User: The target is a CENP-V/GFA domain-containing protein from leotiomyceta, possibly a single domain: MPLMKGRCACDEVQYTVSLGSADEARTSLCHCSSCKRAFGTDHGLTTKVPVESYSYTKGVPRQYTQDNGVVREFCRTCGTFLCEYGEQAADKFRYLVWGTLDEKERDMVPPKGEFFCSQRAKWMPEIPGVFHKQEIKE

The starting design is a 68-residue minibinder: MERPTEEEMRRTLRRILERILRRARRRGGASADDIRHAMQMNSGGEFDIDDDERADDIIEQFIREELN

This is the structural model for those sequences.
Amino acid sequence: MPLMKGRCACDEVQYTVSLGSADEARTSLCHCSSCKRAFGTDHGLTTKVPVESYSYTKGVPRQYTQDNGVVREFCRTCGTFLCEYGEQAADKFRYLVWGTLDEKERDMVPPKGEFFCSQRAKWMPEIPGVFHKQEIKE
Amino acid sequence: MERPTEEEMRRTLRRILERILRRARRRGGASADDIRHAMQMNSGGEFDIDDDERADDIIEQFIREELN
């Protein structure tokens, strides 16, 4: 059973992810404008895991709930964005910010999908061999 | 798990969207990008639609209908 670990930049918040199999996690890259703003870069990159697999083992993150019901959790000290989730699925899964996983763990959960590819920055290539979504509509 | 029919997918995504819009309207509204993101964050657990290209098209259609 794979155990993955992650933390914020200042190490005040730490977490573990305990999965029954690798198939319980799914990493997705998202090019929507909201993801770009939230992540502060040209895309969002999250690993979806079952909520019961995810435990904070040190510290407690601060939460911010957007007007659309998306909850973000982050370290109150260093600001590291740790995970997000939809309030309607709060009892089902968490979307972990992929870069907060320890380096060894990141290799276990490469992207399997790329969403809103029509909004990909023109200077970035597409990711080969993953699920790709839709061209621009209006 | 079996792939949902398009009708099942539309019904599920409509329920999710309606709750998002209800919350957003109480708080003064939300942009299309914010609604799109919230749809993504809520929809992955109902079906395994992360791999289904139809979901994005349905989401964009619903957003266009609600915001126009």
């Amino acid at each position: 059973m794979p155990l993955m670990k992650g933390r914020c930049a200042c190490d005040e918040v730490q977490y573990t992810v305990s999965l029954g199999s690798a198939d319980e996690a799914r990493t997705s890259l998202c090019h929507c404008s909201s993801c770009k703003r939230a992540f502060g870069t040209d895309h969002g990159l999250t690993t979806k895991v079952p909520v019961e697999s995810y435990s904070y083992t040190k510290g407690v993150p601060r939460q911010y709930t957007q007007d659309n019901g998306v909850v973000r959790e982050f370290c109150r000290t260093c600001g590291t964005f740790l995970c997000e989730y939809g309030e309607q699925a709060a009892d089902k899964f968490r979307y972990l910010v992929w870069g907060t996983l320890d380096e060894k763990e990141r290799d276990m959960v490469p992207p399997k999908g790329e969403f809103f590819c029509s909004q990909r920055a023109k200077w970035m290539p597409e990711i080969p061999g993953v699920f790709h979504k839709q061209e621009i509509k209006e | 798990m079996e792939r949902p029919t398009e009708e099942e997918m539309r019904r599920t995504l409509r329920r999710i969207l309606e709750r998002i819009l209800r919350r957003a309207r109480r708080r003064g509204g939300a942009s299309a990008d914010d609604i799109r993101h919230a749809m993504q964050m809520n929809s992955g657990g109902e079906f395994d639609i992360d791999d289904d290209e139809r979901a994005d098209d349905i989401i964009e259609q619903f957003i266009r209908e609600e915001l126009n």

Where does it sit?

Model: Its second helix lies across target Val70, Glu84, Tyr95 and Phe116. The first helix meets target loops around Asp67 and Gln88, while a binder loop and the third helix reach target Arg26, Phe131 and Lys133. Every structure and binding outcome here is computed, not measured.

User: Each design is built on the best so far, the incumbent, and compared with it. What does the binder edit D52M do?

Model: Asp52, in the binder loop, only grazes target Phe131. Predicted affinity is about unchanged, and the start remains the incumbent. The variant cannot be placed reliably, so contacts offer no explanation.

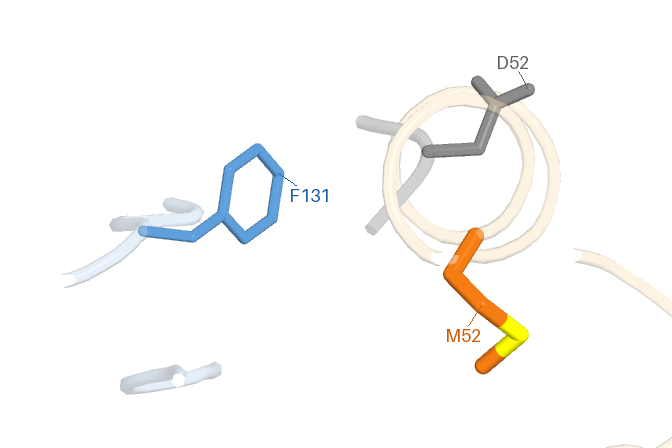
D52M near target Phe131, with the old side chain gray, the new one orange and target residues blue. The close-ups each come from a single predicted structure, whose polar contacts are dashed; the text follows the consensus of the predictions, so the two can differ.

User: What about A38I?

Model: Binder Ala38, in the second helix, rests against target Asn68. The edit is disfavored by the calculation. No dependable pose emerges, though the branched isoleucine may be too bulky for this spot.

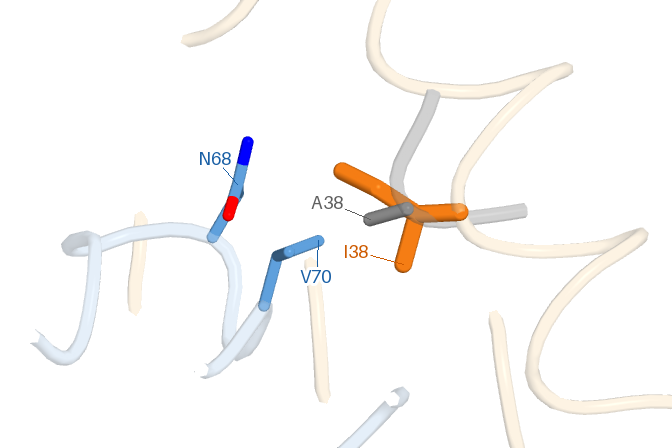
A38I beside target Asn68 and Val70.

User: And N42D with D51E?

Model: Binder Asn42, in the second helix, touches target Gly86 and hydrogen-bonds to the backbone of Gln88 and Ala89. Binder loop residue Asp51 forms a salt bridge with target Arg26. The pair is predicted to be harmless, without real gain, and is not kept. Asp42 bonds to the target backbone at Glu87 and Gln88 and to the Gln88 side chain, while Glu51 keeps the bridge and reaches target Phe131. Similar polar contacts seem to replace one another.

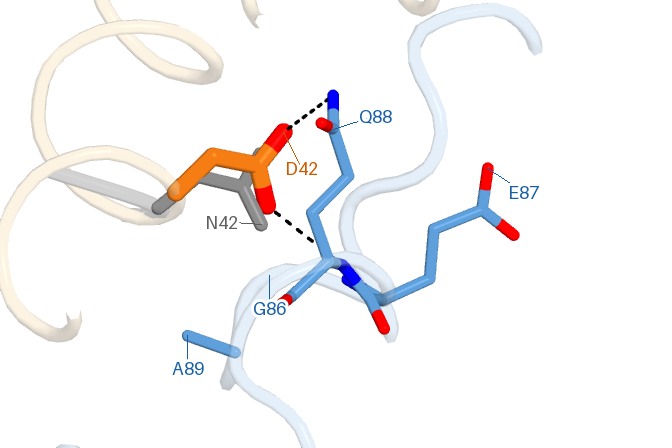
N42D with target Gly86, Glu87, Gln88 and Ala89.

User: How does A38G fare?

Model: It removes the binder methyl group resting on target Asn68. The calculation is indifferent, so alanine stays. Gly38 only brushes target Asn68 and Val70, and contacts gained elsewhere may offset those lost. This position apparently accepts shrinking more readily than growth.

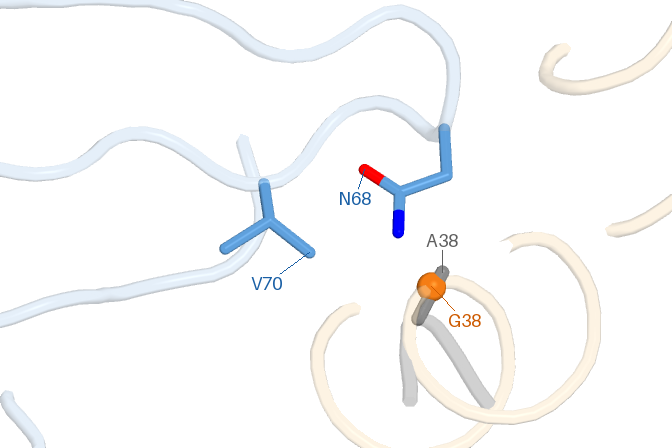
A38G beside target Asn68 and Val70.

User: What happens with R27N, N42D, I49P and D50F?

Model: Binder Arg27, in the first helix, touches target Asp67, and Asn42 holds the target's Gln88 loop. In the binder loop, Ile49 has no lasting partner, while Asp50 pairs with target Arg26 and Lys48. Predicted affinity increases, making this the incumbent.

Asn27 keeps its contact and Asp42 bonds as it did earlier. Pro49 meets target Phe115, and Phe50 settles among target Arg26, Lys112, Gly113, Phe115 and Phe131, while binder Asp48 takes up a bridge to that arginine. Covering this partly aromatic patch plausibly helps, although no edit is isolated.

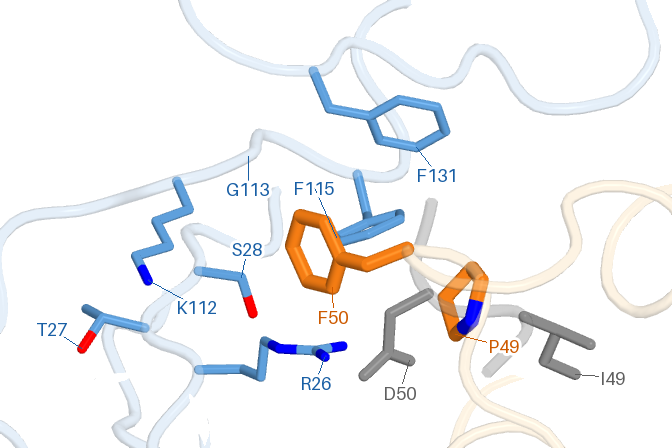
D50F and I49P with target Arg26, Lys112, Gly113, Phe115 and Phe131.

User: What about D42G with G44D?

Model: In the binder's second helix, Asp42 hydrogen-bonds to target Glu87 and Gln88, and the Gly44 backbone to target Lys48. The pair is predicted to destabilize the complex greatly. There is no trustworthy pose to inspect; lost hydrogen bonds or crowding where glycine sat could each contribute.

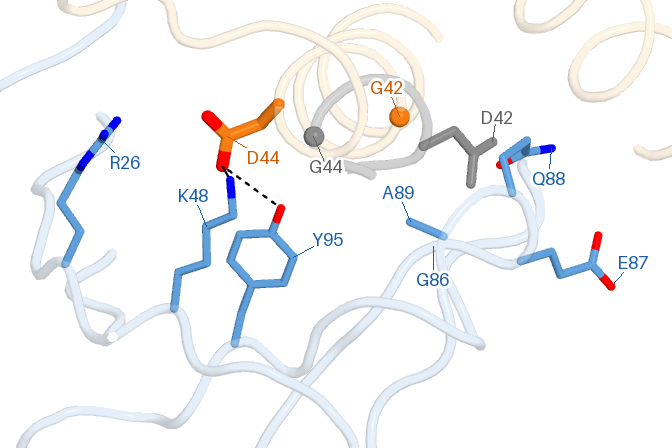
D42G and G44D with target Lys48, Glu87, Gln88 and Tyr95.

User: And R36Q?

Model: Binder Arg36, in the second helix, leans on target Phe116. The edit is favored by the calculation and carried forward. Gln36 keeps that contact, while in the binder's third helix Asp57 reaches target Ile136 and Glu60 bridges to target Lys133, easing away from the target's like-charged Glu135. The benefit may therefore be indirect, with a shorter, neutral side chain letting that helix settle.

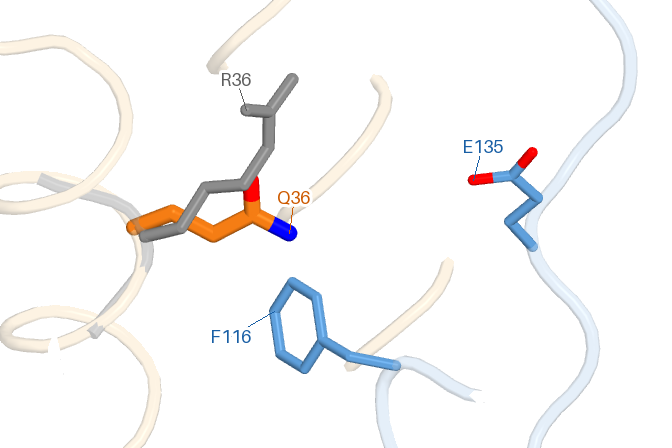
R36Q with target Phe116 and Glu135.

User: What does E60R do?

Model: Besides bridging to target Lys133, binder Glu60 touches target Glu135 and Ile136 and hydrogen-bonds to the latter's backbone. Predicted affinity decreases. Arg60 finds no stable partner, and binder Asp57 and Arg64 lose contacts with the same stretch. Reversing the charge probably loosens the third helix's hold.

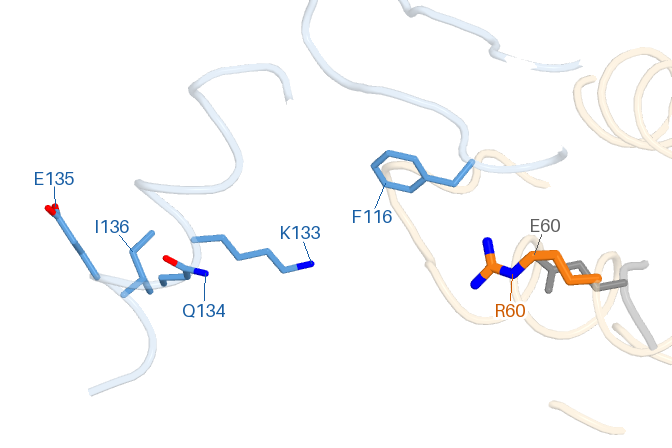
E60R with target Lys133, Glu135 and Ile136.

User: How about P49M with E60Y?

Model: Binder Pro49 rests on target Phe115, and Glu60 holds the target's Lys133 stretch. This design is far inferior by the score. Met49 has no lasting contact, although Tyr60 lies along target Gln134 to Lys137 and makes backbone hydrogen bonds. Those additions apparently cannot repay losing the proline contact, the salt bridge, or both.

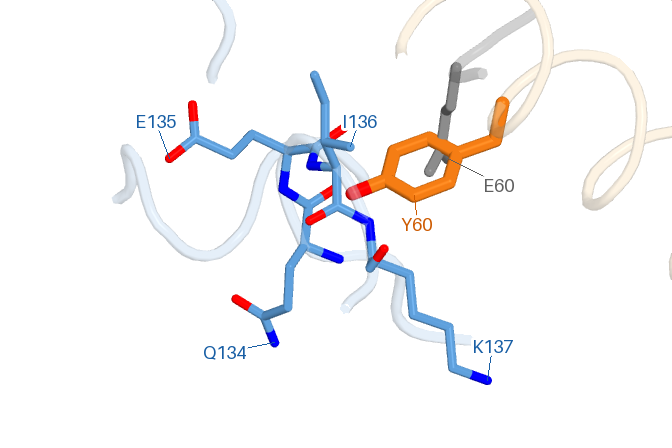
E60Y with target Gln134 to Lys137, the old binder overlaid on the new pose.

User: And D56I?

Model: Binder Asp56, in the third helix, lies against target Lys133. The edit is predicted to be very harmful. The variant's placement is uncertain, but a greasy, branched side chain plausibly suits the neighboring lysine less than an acid does.

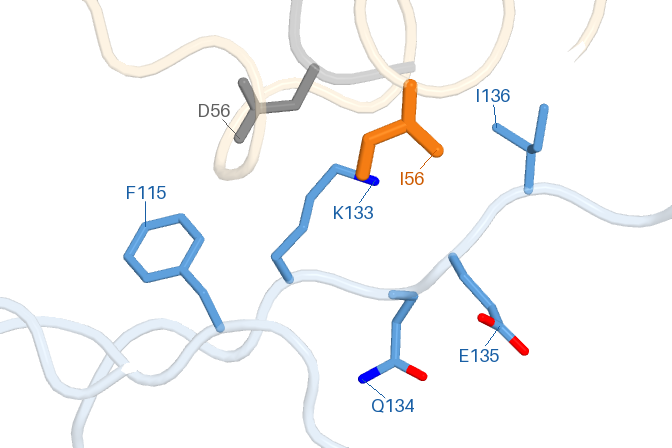
D56I overlaid on the earlier pose, with target Phe115 and Lys133 to Ile136.

User: What comes of I16M, N27M, F47M and F50L?

Model: In the binder's first helix, Ile16 meets target Gln88 and Asn27 meets target Asp67. In its loop, Phe47 skims target Lys48 and Phe50 fills the patch around target Phe115. The calculation strongly disfavors the set. Met16 and Met27 preserve their contacts and Met47 reaches target Arg26, but Leu50 disengages, and binder Glu46 and Asp48 lose salt bridges. Losing the ring at 50 is a reasonable suspect, though the edits cannot be separated.

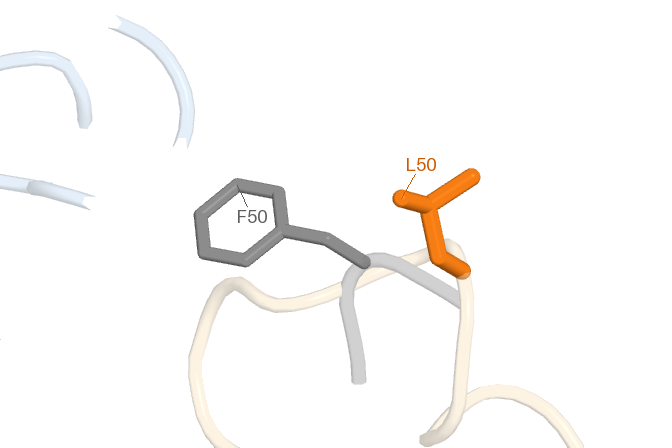
F50L, the old binder overlaid on the new pose, with no target residue near enough to draw.

User: What about G45P?

Model: Binder Gly45, late in the second helix, hydrogen-bonds through its backbone to target Lys92. Predicted affinity decreases sharply. Pro45 touches target Phe93, but that bond disappears, as do the links from binder Gly44 and Glu46 to target Lys48 and Lys92. Proline's rigid ring likely distorts the end of the helix.

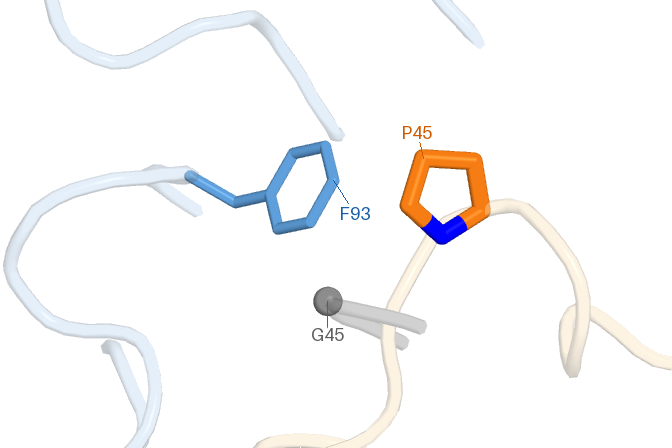
G45P with target Phe93, the old binder overlaid on the new pose.

User: How does Q40F do?

Model: Binder Gln40, in the second helix, contacts target Phe116. The design is inferior by the score. Phe40 touches both target Phe115 and Phe116, yet binder Glu60 and Arg64 lose contacts with target Ile136. The ring may fit at the third helix's expense.

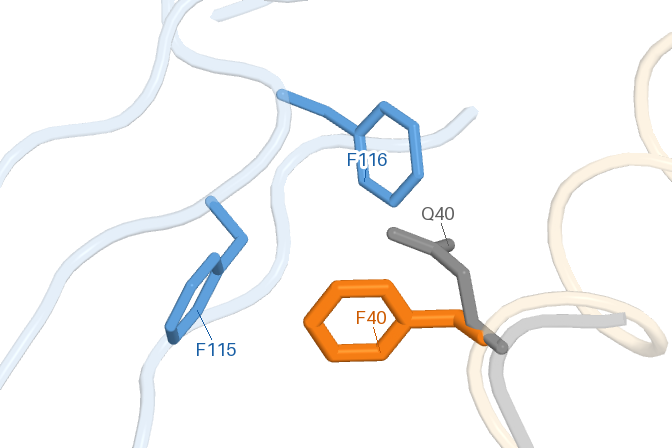
Q40F with target Phe115 and Phe116.

User: And Q40F together with E60R?

Model: In the incumbent, Gln40 meets target Phe116, and Glu60 meets target Lys133, Glu135 and Ile136. The combination is predicted to destabilize the complex. Phe40 keeps the glutamine's partner, Arg60 is unengaged, and other contacts with target Ile136 again fall away. Neither edit appears to rescue the other.

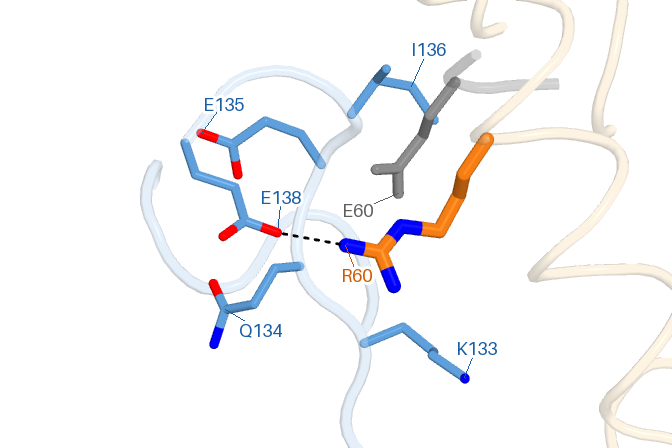
E60R with target Lys133 to Ile136 and Glu138.

User: What do A32R and M41L do?

Model: Both lie in the binder's second helix, where Ala32 has no regular partner and Met41 sits on target Glu84, Tyr85 and Tyr95. The pair is predicted to be helpful and joins the incumbent. Leu41 keeps those contacts and adds target Val70, while binder His37 bonds to target Glu84 and binder Asp48 bridges to target Lys48. Leucine may fit this largely hydrophobic surface more snugly. Arg32 makes no lasting contact, but could contribute indirectly.

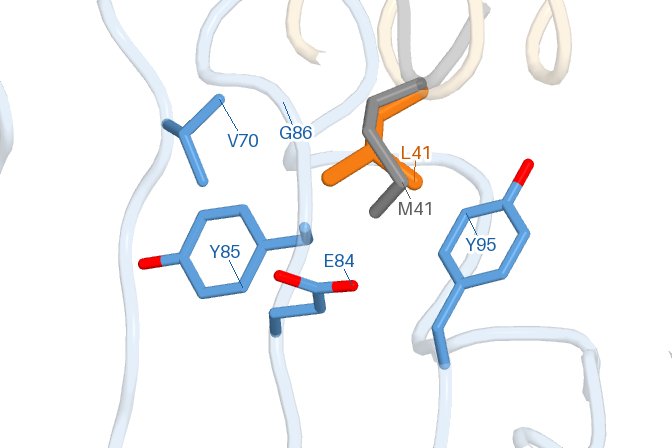
M41L with target Val70, Glu84, Tyr85 and Tyr95.

User: What about D34Q, D42H, E46D and E53D?

Model: In the binder's second helix, the Asp34 backbone bonds to target Asn68, Asp42 holds the target's Gln88 loop, and Glu46 bridges to target Lys92. Glu53, in its third helix, touches target Phe131. The calculation disfavors this design. Gln34 keeps its bond, His42 bonds to the target backbone at Asn68 and Gln88, and Asp53 adds a bridge to target Lys133, but Asp46 hardly reaches its lysine. The shorter acid at 46 or the altered bonding at 42 may outweigh the gain.

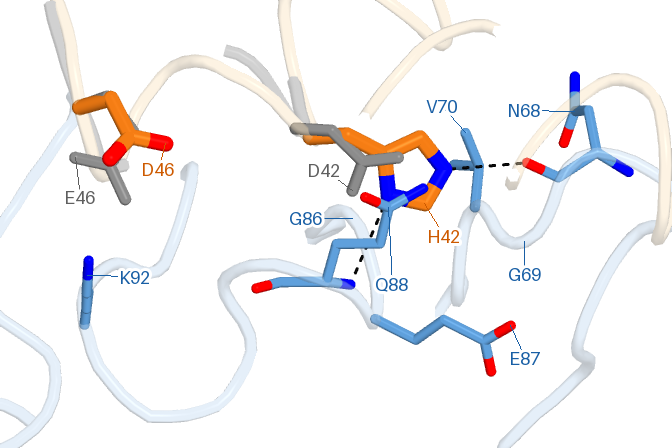
D42H and E46D with target Asn68, Glu87, Gln88 and Lys92.

User: And T12V, E46Y, F50D and D57I?

Model: Binder Thr12, in the first helix, has no stable partner. Glu46 pairs with target Lys92, Phe50 occupies the aromatic patch, and Asp57 meets target Lys133 and Ile136. The set is predicted to be very harmful. Tyr46 only grazes the lysine, and the other new residues hold nothing. Binder Pro49 also leaves target Phe115. Losing the ring and the salt bridges together probably explains the drop, in unknown shares.

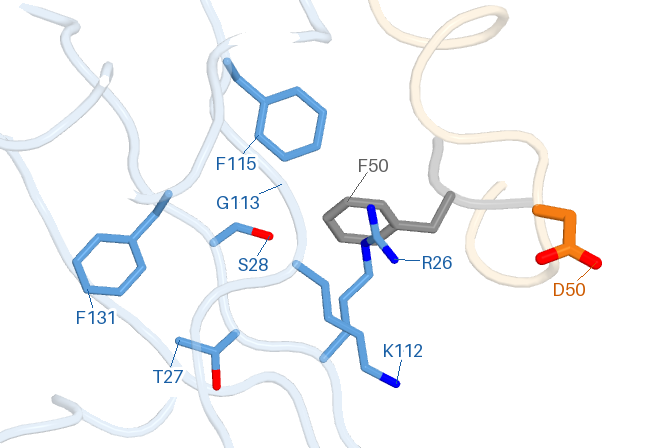
F50D with target Arg26, Lys112, Gly113, Phe115 and Phe131.

User: What does G45K do?

Model: In this incumbent, Gly45 lightly brushes target Ala89, Lys92 and Phe93. Predicted affinity decreases steeply. Lys45 presses against target Ala89 and Lys92, and binder Glu46 loses its salt bridge. Since proline also breaks that bridge, the position may need glycine's small size or backbone freedom, with charge repulsion perhaps adding to the cost here.

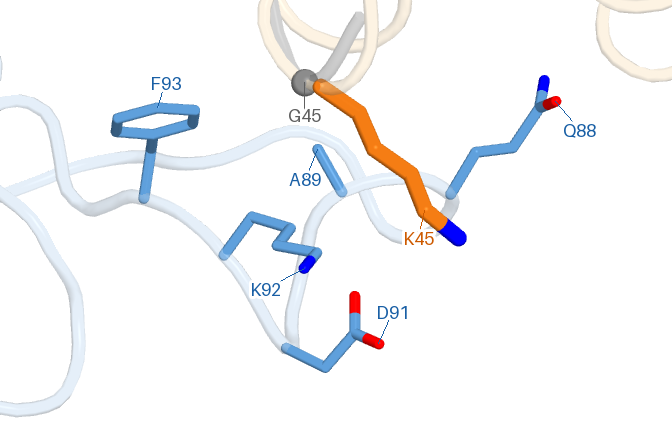
G45K with target Ala89, Lys92 and Phe93.

User: Which design is best overall?

Model: The incumbent carrying R27N, A32R, R36Q, M41L, N42D, I49P and D50F. It is far superior to the start by the score, and its interface is predicted with confidence.

Its sequence is: MERPTEEEMRRTLRRILERILRRARRNGGASRDDIQHAMQLDSGGEFDPFDDERADDIIEQFIREELN

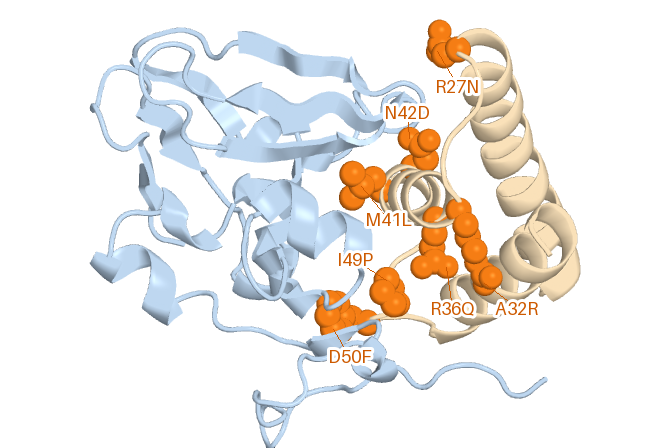
The final complex, with the target pale blue, the binder pale orange and side chains changed from the start as orange spheres.

User: What does this target want from a binder?

Model: The predictions favor hydrophobic contact in two places: binder Leu41 on target Val70, Tyr85 and Tyr95, and binder Pro49 and an aromatic Phe50 around target Phe115. These arrive alongside other edits, so their individual value is inferred.

Around them, the calculation favors acids facing the target's basic residues: binder Glu46 at target Lys92, binder Asp48 and Asp51 at target Arg26, and binder Asp56, Asp57 and Glu60 along target Lys133 to Ile136. Binder position 42 appears to suit a small hydrogen-bonding side chain, 36 and 40 glutamine, 38 alanine or glycine, and 45 glycine, as perhaps does 44.

The predictions argue against isoleucine at binder position 38, phenylalanine at 40, proline or lysine at 45, and removing the ring at 50 or the acids at 56 and 60. A larger side chain that adds local contacts can still lower predicted affinity when others are lost.